# Fitting an antibody Fv to a Deinococcus DUF11 protein

An asparagine on one of the target's strands offers its backbone to an antibody loop, next to a patch rich in leucine. The target is a DUF11 domain-containing protein from Deinococcus, possibly just one domain of it.

Target sequence: MNVAPIALGALLLGGALAQVSSPLRLQLTQELVTTVTESGRTVEKLSSMPKSVRPGDTLTQVITASNLGKSTLRQASINLPVPRGTEFLGQSTPAGPRWSTEFSRDGGQTFAAAPLKKTITVTENGKSVQKEVIVPPSEYTNVRWVVGAMNSGDTLKFGFRVKVK

Starting Fv: VH: QVQLQQSGAELVRPGASVTLSCKASGYTLTSFFMHWVKQTPVHGLEWIGTILHVVGFNAYNQKFKGKAILTAGKSSSTAYMELRSLTSEDSAVYYCTGGFDDPGYWGQGTLVTVSA VL: DVVMTQTPLSLPVSLGDQASISCRSSQSLKDEFGDEQLHWYLQKPGQSPNLLIYKASNRASGVPDRFSGSGSGTDFTLKISRVEAEDLGVYFCSQYVDNPPTFGGGTKLEIK

Co-folded model of the target and the binder:
Amino acid sequence: MNVAPIALGALLLGGALAQVSSPLRLQLTQELVTTVTESGRTVEKLSSMPKSVRPGDTLTQVITASNLGKSTLRQASINLPVPRGTEFLGQSTPAGPRWSTEFSRDGGQTFAAAPLKKTITVTENGKSVQKEVIVPPSEYTNVRWVVGAMNSGDTLKFGFRVKVK
Amino acid sequence: QVQLQQSGAELVRPGASVTLSCKASGYTLTSFFMHWVKQTPVHGLEWIGTILHVVGFNAYNQKFKGKAILTAGKSSSTAYMELRSLTSEDSAVYYCTGGFDDPGYWGQGTLVTVSA
Amino acid sequence: DVVMTQTPLSLPVSLGDQASISCRSSQSLKDEFGDEQLHWYLQKPGQSPNLLIYKASNRASGVPDRFSGSGSGTDFTLKISRVEAEDLGVYFCSQYVDNPPTFGGGTKLEIK
């Protein structure tokens, strides 16, 4: 059975992707976030395997990473692109005791902690002046988790939310 | 059938960097681990690290922290390894492999010689 | 790291002989699913390693039945029932039950 090519950063409508190299297991899933009313309260529901999505829909991008080995795995990282046709909503798995969360705005070439900053040139009193401004989440292209330790038997979940354009 | 074709031999000076490539052909896989292995007469075979391109996953042997950087090409069938700050200890044959059990495809190896 | 110890380091043979190569690990290679994550390779002169046996006892595609693997836990053996000239080279065992994957030091099978 042949596996069809999947471009990095493409939407995986209705799908999950899992790969194994013993003892490592990785699974990428996408779920549709919907809002329903239960007993007068607004509650979010996750729908896996959506058949289609529409502009304005919110999706979660989740990678599940497992270390089935007996030793702690150090020096691991996961760099997920914001899928084409979506924009990052500013919600991601925050830094934890054993990992950091970093972001890119240049397609994964450079990474830094949020908020990302960029330098722009503005005119003040007829002169060009360089100024730092905060990069909006809509300009983020990648989310990376740098994992200092995946302990024996760990299953770690990392994710972020996007809006379909 | 899958083949892993590696880039040609490199003769480089100490302190430089070099980037090796590994291209998969016989296209039946788009989403598999690509491992890199160093071979020397003194230390035998040593795992450097791995990349799973489709989810942007990397993991490294702690011995090679800061020495090796694994990336994947934009066109999805090529993996790269950059070796930084080369010394004579980095002179070796370097292999890429799709895995250690079946089917276990290995590239042909790339000789790197670091010489003043 | 899991230490992989191969013996002998060199194994001189005559063609047609039986050969036996040992691989011992510093810890069990049995994974959570019961598989022995021990693999054997042959590196012929001037070539890359080629998979012979995976998960202790399974022959890779195209490997002749004169090659067999056995063992469990920490002690594993590769046997060649009748050595042929094409079998000469260096044999390696490997494990990937735990990070990092590690390899034995090799056994050179050569003509007496």
């Amino acid at each position: 059975m042949n596996v069809a090519p999947i471009a990095l950063g493409a939407l995986l409508l209705g799908g999950a992707l899992a790969q194994v190299s013993s003892p490592l297991r990785l699974q990428l899933t996408q779920e549709l976030v919907t809002t329903v009313t239960e007993s007068g309260r607004t509650v979010e529901k996750l729908s896996s395997m959506p058949k289609s999505v529409r502009p304005g829909d919110t999706l979660t991008q989740v990678i599940t990473a497992s270390n089935l080995g007996k030793s702690t795995l150090r020096q691991a990282s996961i760099n997920l692109p914001v899928p084409r046709g979506t924009e990052f909503l500013g919600q991601s798995t925050p830094a934890g005791p054993r990992w950091s969360t970093e972001f890119s705005r240049d397609g994964g070439q450079t990474f830094a902690a949020a908020p990302l900053k960029k330098t722009i040139t503005v005119t003040e009193n007829g002169k060009s002046v360089q100024k730092e401004v905060i990069v909006p989440p809509s300009e983020y292209t990648n989310v990376r988790w740098v994992v200092g330790a995946m302990n024996s038997g760990d299953t770690l979940k990392f994710g972020f939310r996007v809006k379909v354009k | 059938q899958v083949q892993l074709q590696q880039s040609g031999a490199e003769l480089v000076r100490p302190g430089a960097s070099v980037t090796l490539s590994c291209k998969a052909s016989g296209y039946t896989l788009t989403s598999f681990f690509m491992h890199w292995v160093k071979q020397t007469p003194v230390h035998g075979l040593e795992w450097i690290g791995t990349i799973l391109h489709v989810v942007g996953f990397n993991a490294y042997n702690q011995k090679f922290k800061g020495k090796a950087i694994l990336t994947a090409g934009k066109s999805s069938s090529t993996a790269y390894m950059e070796l930084r700050s080369l010394t004579s200890e980095d002179s070796a044959v370097y292999y890429c492999t799709g895995g250690f059990d079946d089917p276990g495809y290995w590239g042909q190896g790339t000789l790197v010689t670091v010489s003043a | 790291d899991v230490v992989m110890t191969q013996t002998p380091l060199s194994l001189p043979v005559s063609l047609g002989d039986q050969a036996s190569i040992s691989c011992r690990s510093s810890q069990s290679l049995k994974d959570e699913f019961g598989d022995e994550q021990l693999h054997w390779y042959l590196q012929k002169p001037g070539q890359s390693p080629n998979l012979l046996i995976y998960k202790a006892s399974n022959r890779a595609s195209g490997v002749p039945d004169r090659f067999s693997g056995s063992g469990s836990g920490t002690d594993f053996t590769l046997k060649i029932s009748r050595v042929e000239a094409e079998d000469l080279g260096v044999y390696f065992c490997s494990q990937y039950v735990d990070n990092p994957p590690t390899f034995g030091g090799g056994t050179k099978l050569e003509i007496k």

That asparagine is N79. Target residues have no prefix, H: and L: mark the binder's heavy and light chains, and numbering is sequential along each chain. Every structure and outcome here is computed, and no affinity is measured. Each step alters the template, the best design so far, and is compared with it.

## Step 1: H:T28->N + H:F32->N

H:T28 has no steady target contact, and H:F32 only grazes Q19. Predicted binding is sharply reduced, and no reliable pose emerges. Such sparse contacts don't explain this, though the phenylalanine may support CDR-H1 from within.

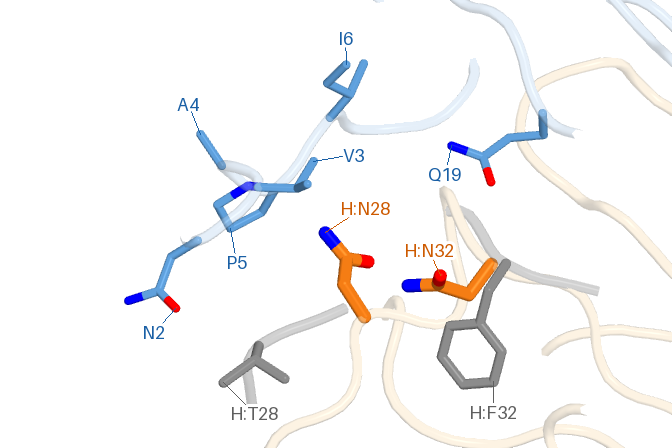
H:T28->N + H:F32->N on the template's pose near P5 and Q19, with old side chains gray, new ones orange and target residues blue. Throughout, dashed lines are the polar contacts of just the one model drawn; the text counts only contacts that most of the models share.

## Step 2: H:F32->Y + H:H35->N + H:G56->S + H:F57->V

H:F32 brushes Q19, H:H35 hydrogen-bonds to S21, H:G56 pairs backbones with N79, and H:F57 lies against L24, L26, A76 and I78. The variant is expected to be a much weaker binder. Its placement is uncertain. Valine probably covers less of the hydrophobic patch, but any of these substitutions could contribute.

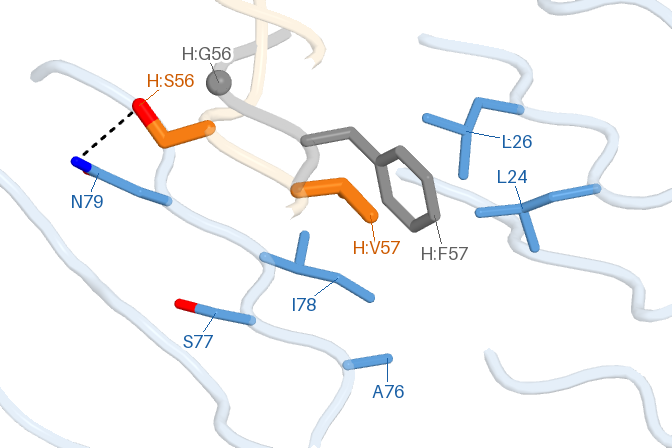
H:G56->S + H:F57->V with L24, L26, I78 and N79.

## Step 3: H:T30->I + H:N58->I

H:T30 skims P5, while H:N58 makes a backbone hydrogen bond with S77. Predicted binding is improved, and this becomes the template. H:I30 rests against A7, and H:I58 keeps the S77 bond. The added nonpolar contact may help, as may isoleucine's preference for strand geometry.

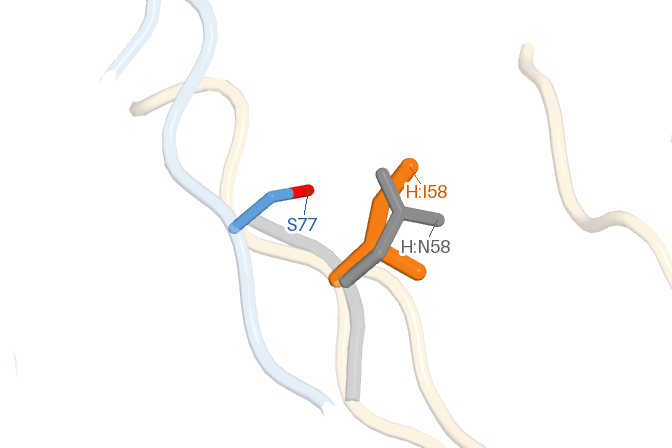
H:N58->I beside S77.

## Step 4: H:I30->M + H:I58->Y

H:I30 touches A7, and H:I58 pairs with the S77 backbone. The change is computed to be strongly unfavorable. With no dependable pose, one can only suspect that flexible methionine or bulky tyrosine fits less well.

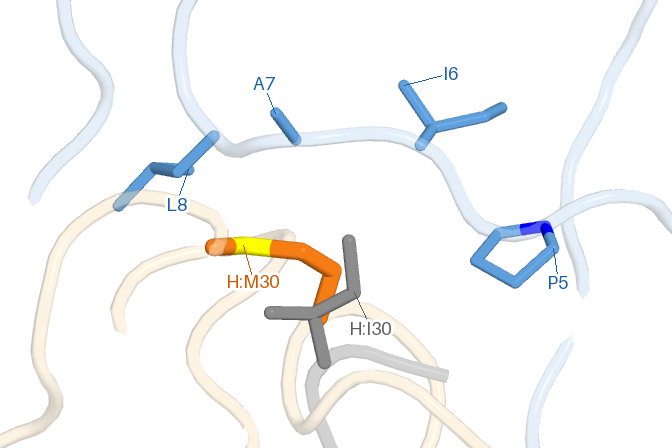
H:I30->M overlaid on the template's pose near P5 and A7.

## Step 5: H:I30->W + H:F33->H

H:I30 meets A7, while H:F33 spans Q19, V20, S21, L24 and L26. These substitutions are expected to hurt badly. The model cannot settle the complex. Polar histidine may suit the leucines poorly, and tryptophan may be too large.

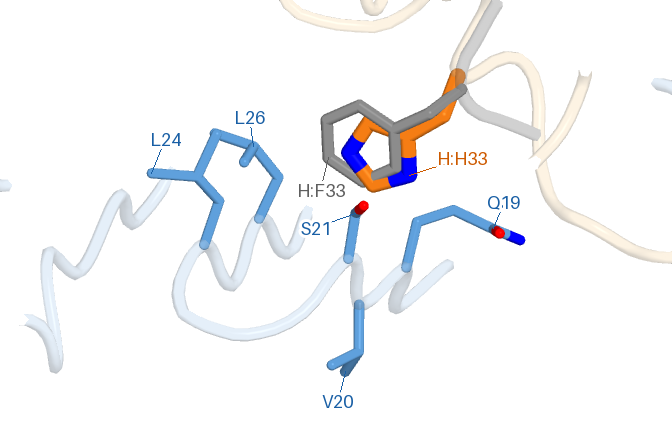
H:F33->H on the template's pose, facing Q19, S21, L24 and L26.

## Step 6: H:S31->G + H:G56->P + L:Y96->R + L:V97->I

The backbones of H:S31 and H:G56 bond to Q19 and N79, respectively. L:Y96 covers S21 through P23 and bonds to S22, while L:V97 grazes S22, P23 and G69. Predicted binding falls steeply, leaving no trustworthy pose. Proline, which restricts the backbone and lacks an amide hydrogen, is one suspect. Losing the tyrosine ring is another.

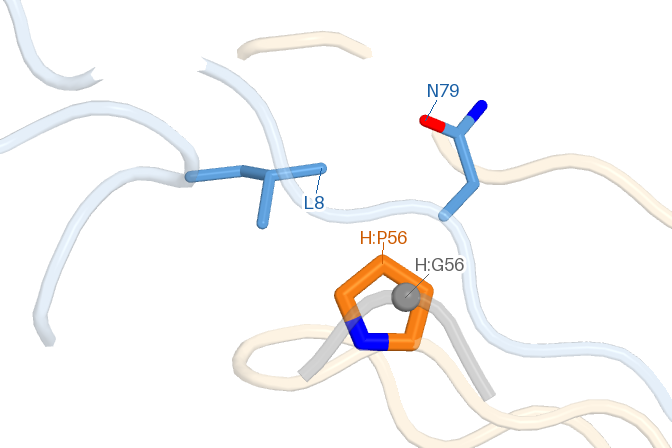
H:G56->P placed on the template's pose near L8 and N79.

## Step 7: H:T28->S + H:G56->A

In this template H:T28 contacts P5, and H:G56 pairs with N79. A much weaker binder is expected. H:S28 loses steady contact, and H:A56 touches N79 without the backbone bond. The pose shifts, separating H:H35 from S21, H:H53 from L8 and H:V55 from L26. Even a methyl group at H:56 may disturb the pairing, though it isn't tested alone.

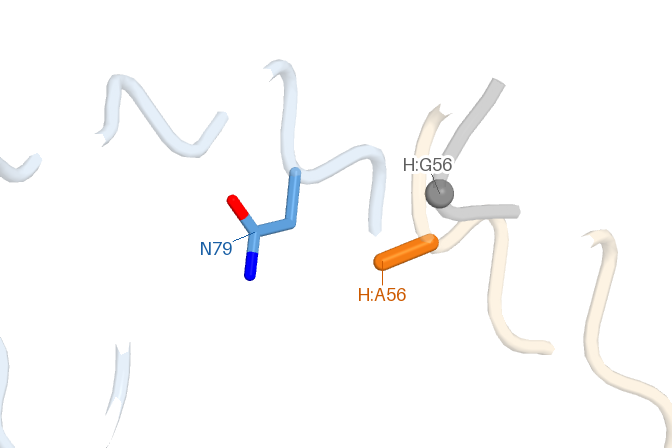
H:G56->A next to N79.

## Step 8: H:F33->D + H:G56->A

H:F33 lies across Q19 through S21, L24 and L26, and H:G56 bonds to N79. The pair is computed to be highly unfavorable. No convincing pose forms. Burying a charge against leucines would likely be costly, on top of losing the glycine.

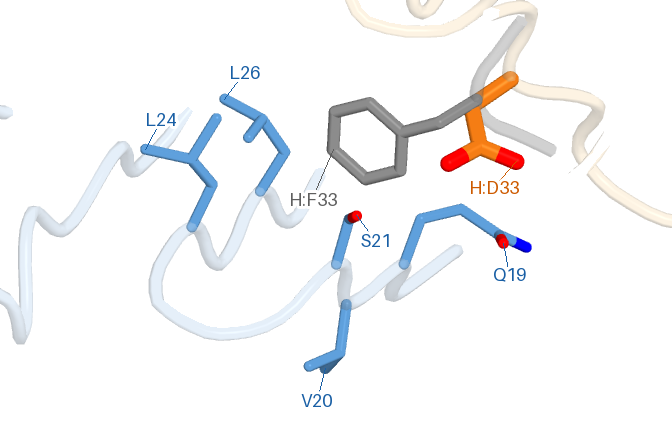
H:F33->D on the template's pose near Q19, L24 and L26.

## Step 9: H:S31->A + H:V54->Y

H:S31 bonds to Q19 through its backbone, and H:V54 lightly touches I6, L8, L17 and L28. Predicted binding is reduced. H:A31 keeps the bond, and H:Y54 leans on L17 and Q19. A large ring with a polar tip may suit this aliphatic corner poorly, but the contacts show no clear cause.

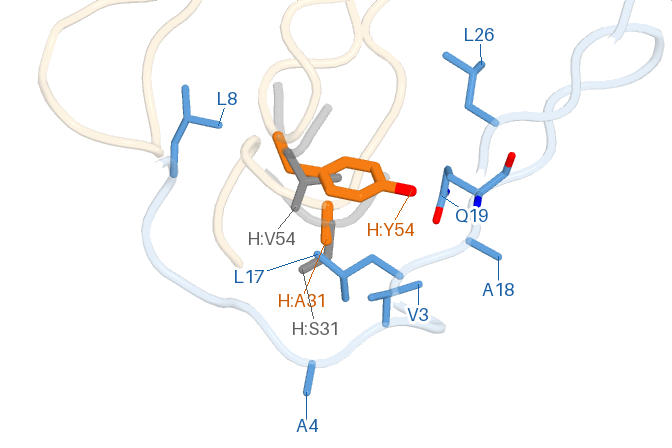
H:S31->A + H:V54->Y with L8, L17 and Q19.

## Step 10: H:I58->H + L:V97->M

H:I58 pairs with S77, while L:V97 just reaches S22, P23 and G69. The result is expected to be a far weaker binder. Its pose is unresolved, so the cause is unclear, although histidine echoes the ring tried at H:58 in step 4.

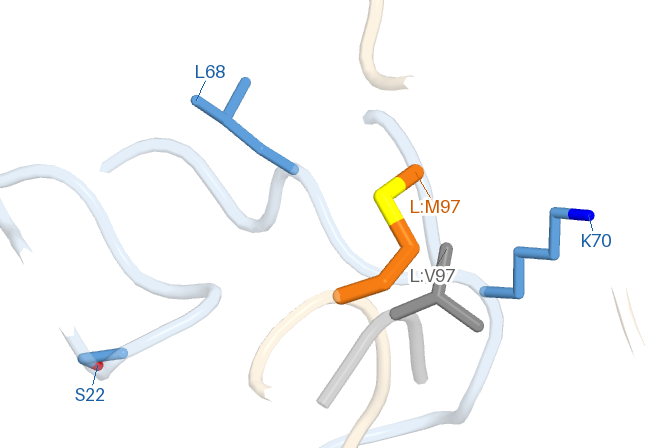
L:V97->M with S22, L68 and K70.

## Step 11: H:V54->L + L:N99->L

H:V54 skims I6, L8, L17 and L28. L:N99 contacts P23 and L73 and hydrogen-bonds to N67. The substitutions are expected to help, and both enter the template. H:L54 nestles against I6 and L17, and L:L99 against P23, L24 and L73. The N67 bond goes, as does H:H53's contact with L8. Better hydrophobic coverage plausibly outweighs these losses.

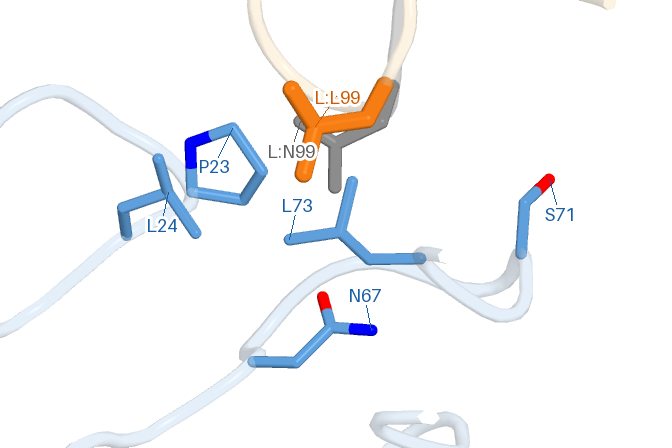
L:N99->L among P23, L24, N67 and L73.

## Step 12: H:S31->T + L:D98->S

H:S31 now only brushes Q19. L:D98 lies along G69 through S71, bonding to the K70 and S71 backbones and the S71 side chain. Predicted binding is greatly reduced. The Fv adopts a different pose, with H:T31 against Q91 and L:S98 making no lasting contact. Threonine's branch could disturb CDR-H1, perhaps when a lighter hold on K70 and S71 cannot compensate.

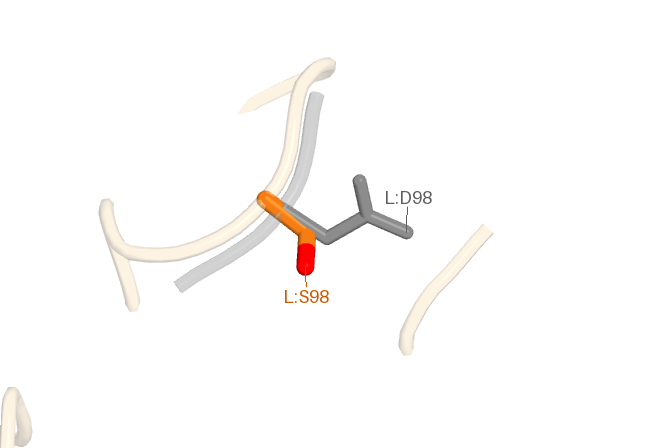
L:D98->S with the old binder laid onto the new pose, and no target residue close enough to draw.

## Step 13: H:L52->T + H:F57->M

H:L52 contacts Q19 and L26, and H:F57 sits in the patch around L24, L26 and A76. The change is computed to be very unfavorable. H:T52 scarcely reaches L26, and H:M57 retains only L26. The pose slides, and H:Y60 loses its backbone bond and packing with Q75. Reduced hydrophobic bulk probably loosens CDR-H2.

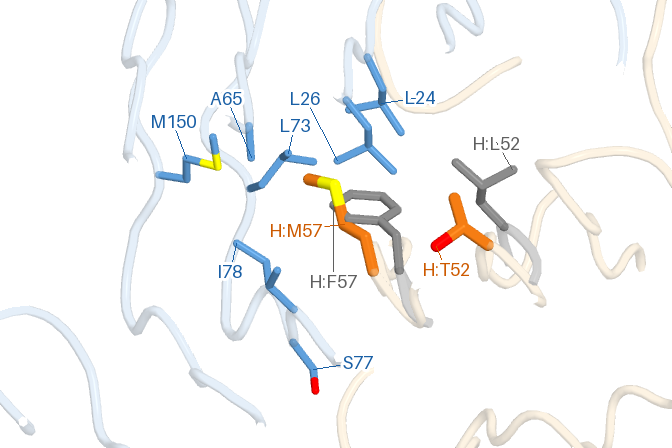
H:L52->T + H:F57->M near L24, L26, L73 and I78.

## Step 14: H:I58->L + L:F33->K + L:V97->A + L:D98->S

H:I58 pairs with S77, L:F33 touches R25, L:V97 grazes S22, P23 and G69, and L:D98 bonds to K70 and S71. This variant is expected to be a stronger binder and becomes the template.

H:L58 keeps the S77 bond, L:K33 has no steady contact, L:A97 remains peripheral, and L:S98 bonds only to the K70 backbone. H:F100 gains contact with S21, H:K65 bonds to Q75, and H:F57 trades I78 for L73. H:F33 loses V20, and H:A59 loses L73. Smaller CDR-L3 side chains may let the Fv reseat, but no substitution can be credited alone. Evidently L:D98->S, also in step 12, can be tolerated in some contexts.

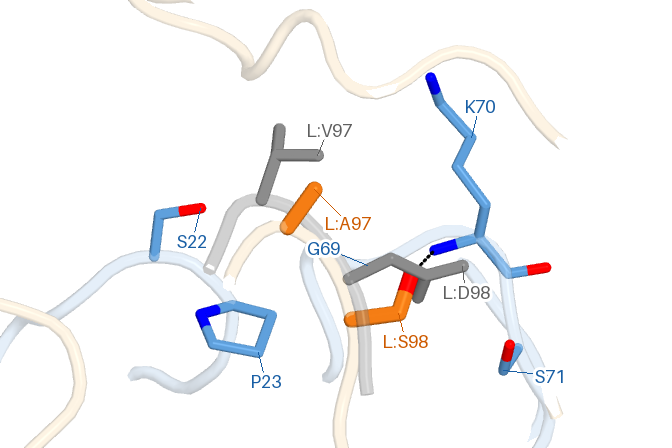
L:V97->A + L:D98->S with S22, P23, K70 and S71.

## Step 15: H:G56->L + L:S98->W

H:G56 bonds to the N79 backbone, and L:S98 to that of K70. Predicted binding drops heavily. The model finds no secure placement, possibly because both bulky side chains crowd close backbone contacts.

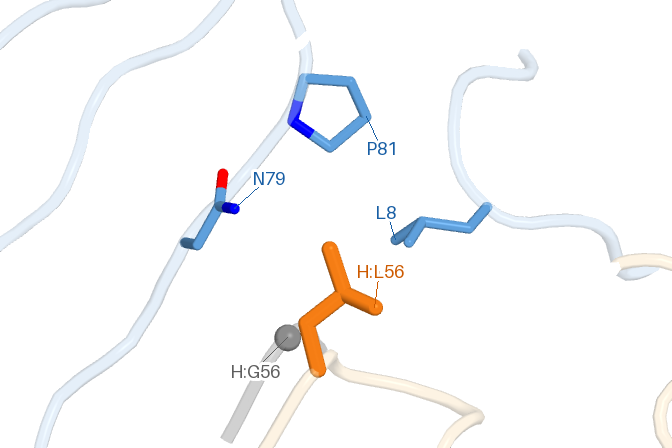
H:G56->L on the template's pose near L8, N79 and P81.

## What this target wants

The best design comes from step 14. It has a confidently modelled interface and is expected to be a much stronger binder than the start. It carries H:T30->I + H:V54->L + H:N58->L + L:F33->K + L:V97->A + L:D98->S + L:N99->L.

Final Fv: VH: QVQLQQSGAELVRPGASVTLSCKASGYTLISFFMHWVKQTPVHGLEWIGTILHLVGFLAYNQKFKGKAILTAGKSSSTAYMELRSLTSEDSAVYYCTGGFDDPGYWGQGTLVTVSA VL: DVVMTQTPLSLPVSLGDQASISCRSSQSLKDEKGDEQLHWYLQKPGQSPNLLIYKASNRASGVPDRFSGSGSGTDFTLKISRVEAEDLGVYFCSQYASLPPTFGGGTKLEIK

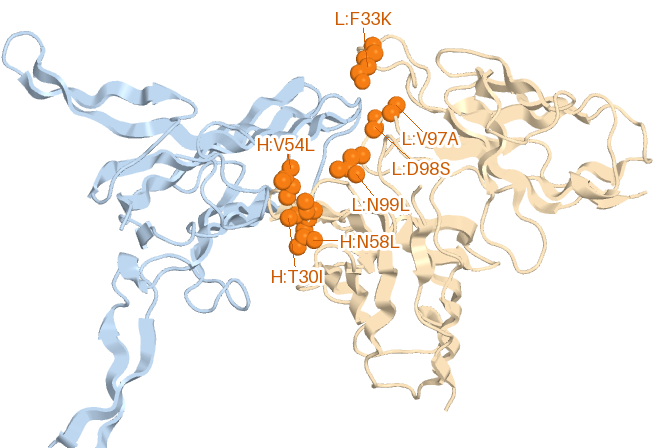
The final complex, with the target pale blue, the binder pale orange and changed side chains as orange spheres.

The predictions favor a CDR-H2 that pairs with the target's strand, with the backbones of H:G56, H:L58 and H:Y60 meeting N79, S77 and Q75. Beside it, they favor phenylalanines at H:33 and H:57 over L24 and L26, and aliphatic side chains at H:52, H:54, H:55 and L:99, reaching Q19, L17, I63 and L73, respectively. Around that core, H:F100 covers S21 through P23, H:D101 bonds to S21, H:Q62 and H:K65 bond to Q75, and a small polar residue at L:98 holds the K70 backbone.

Because substitutions always come in groups, the cautions are inferences. The predictions favor keeping glycine at H:56, where every replacement appears in a much weaker predicted binder. They also argue against polar or smaller residues at H:33, H:52 and H:57, and against rings at H:54, H:58 and L:98.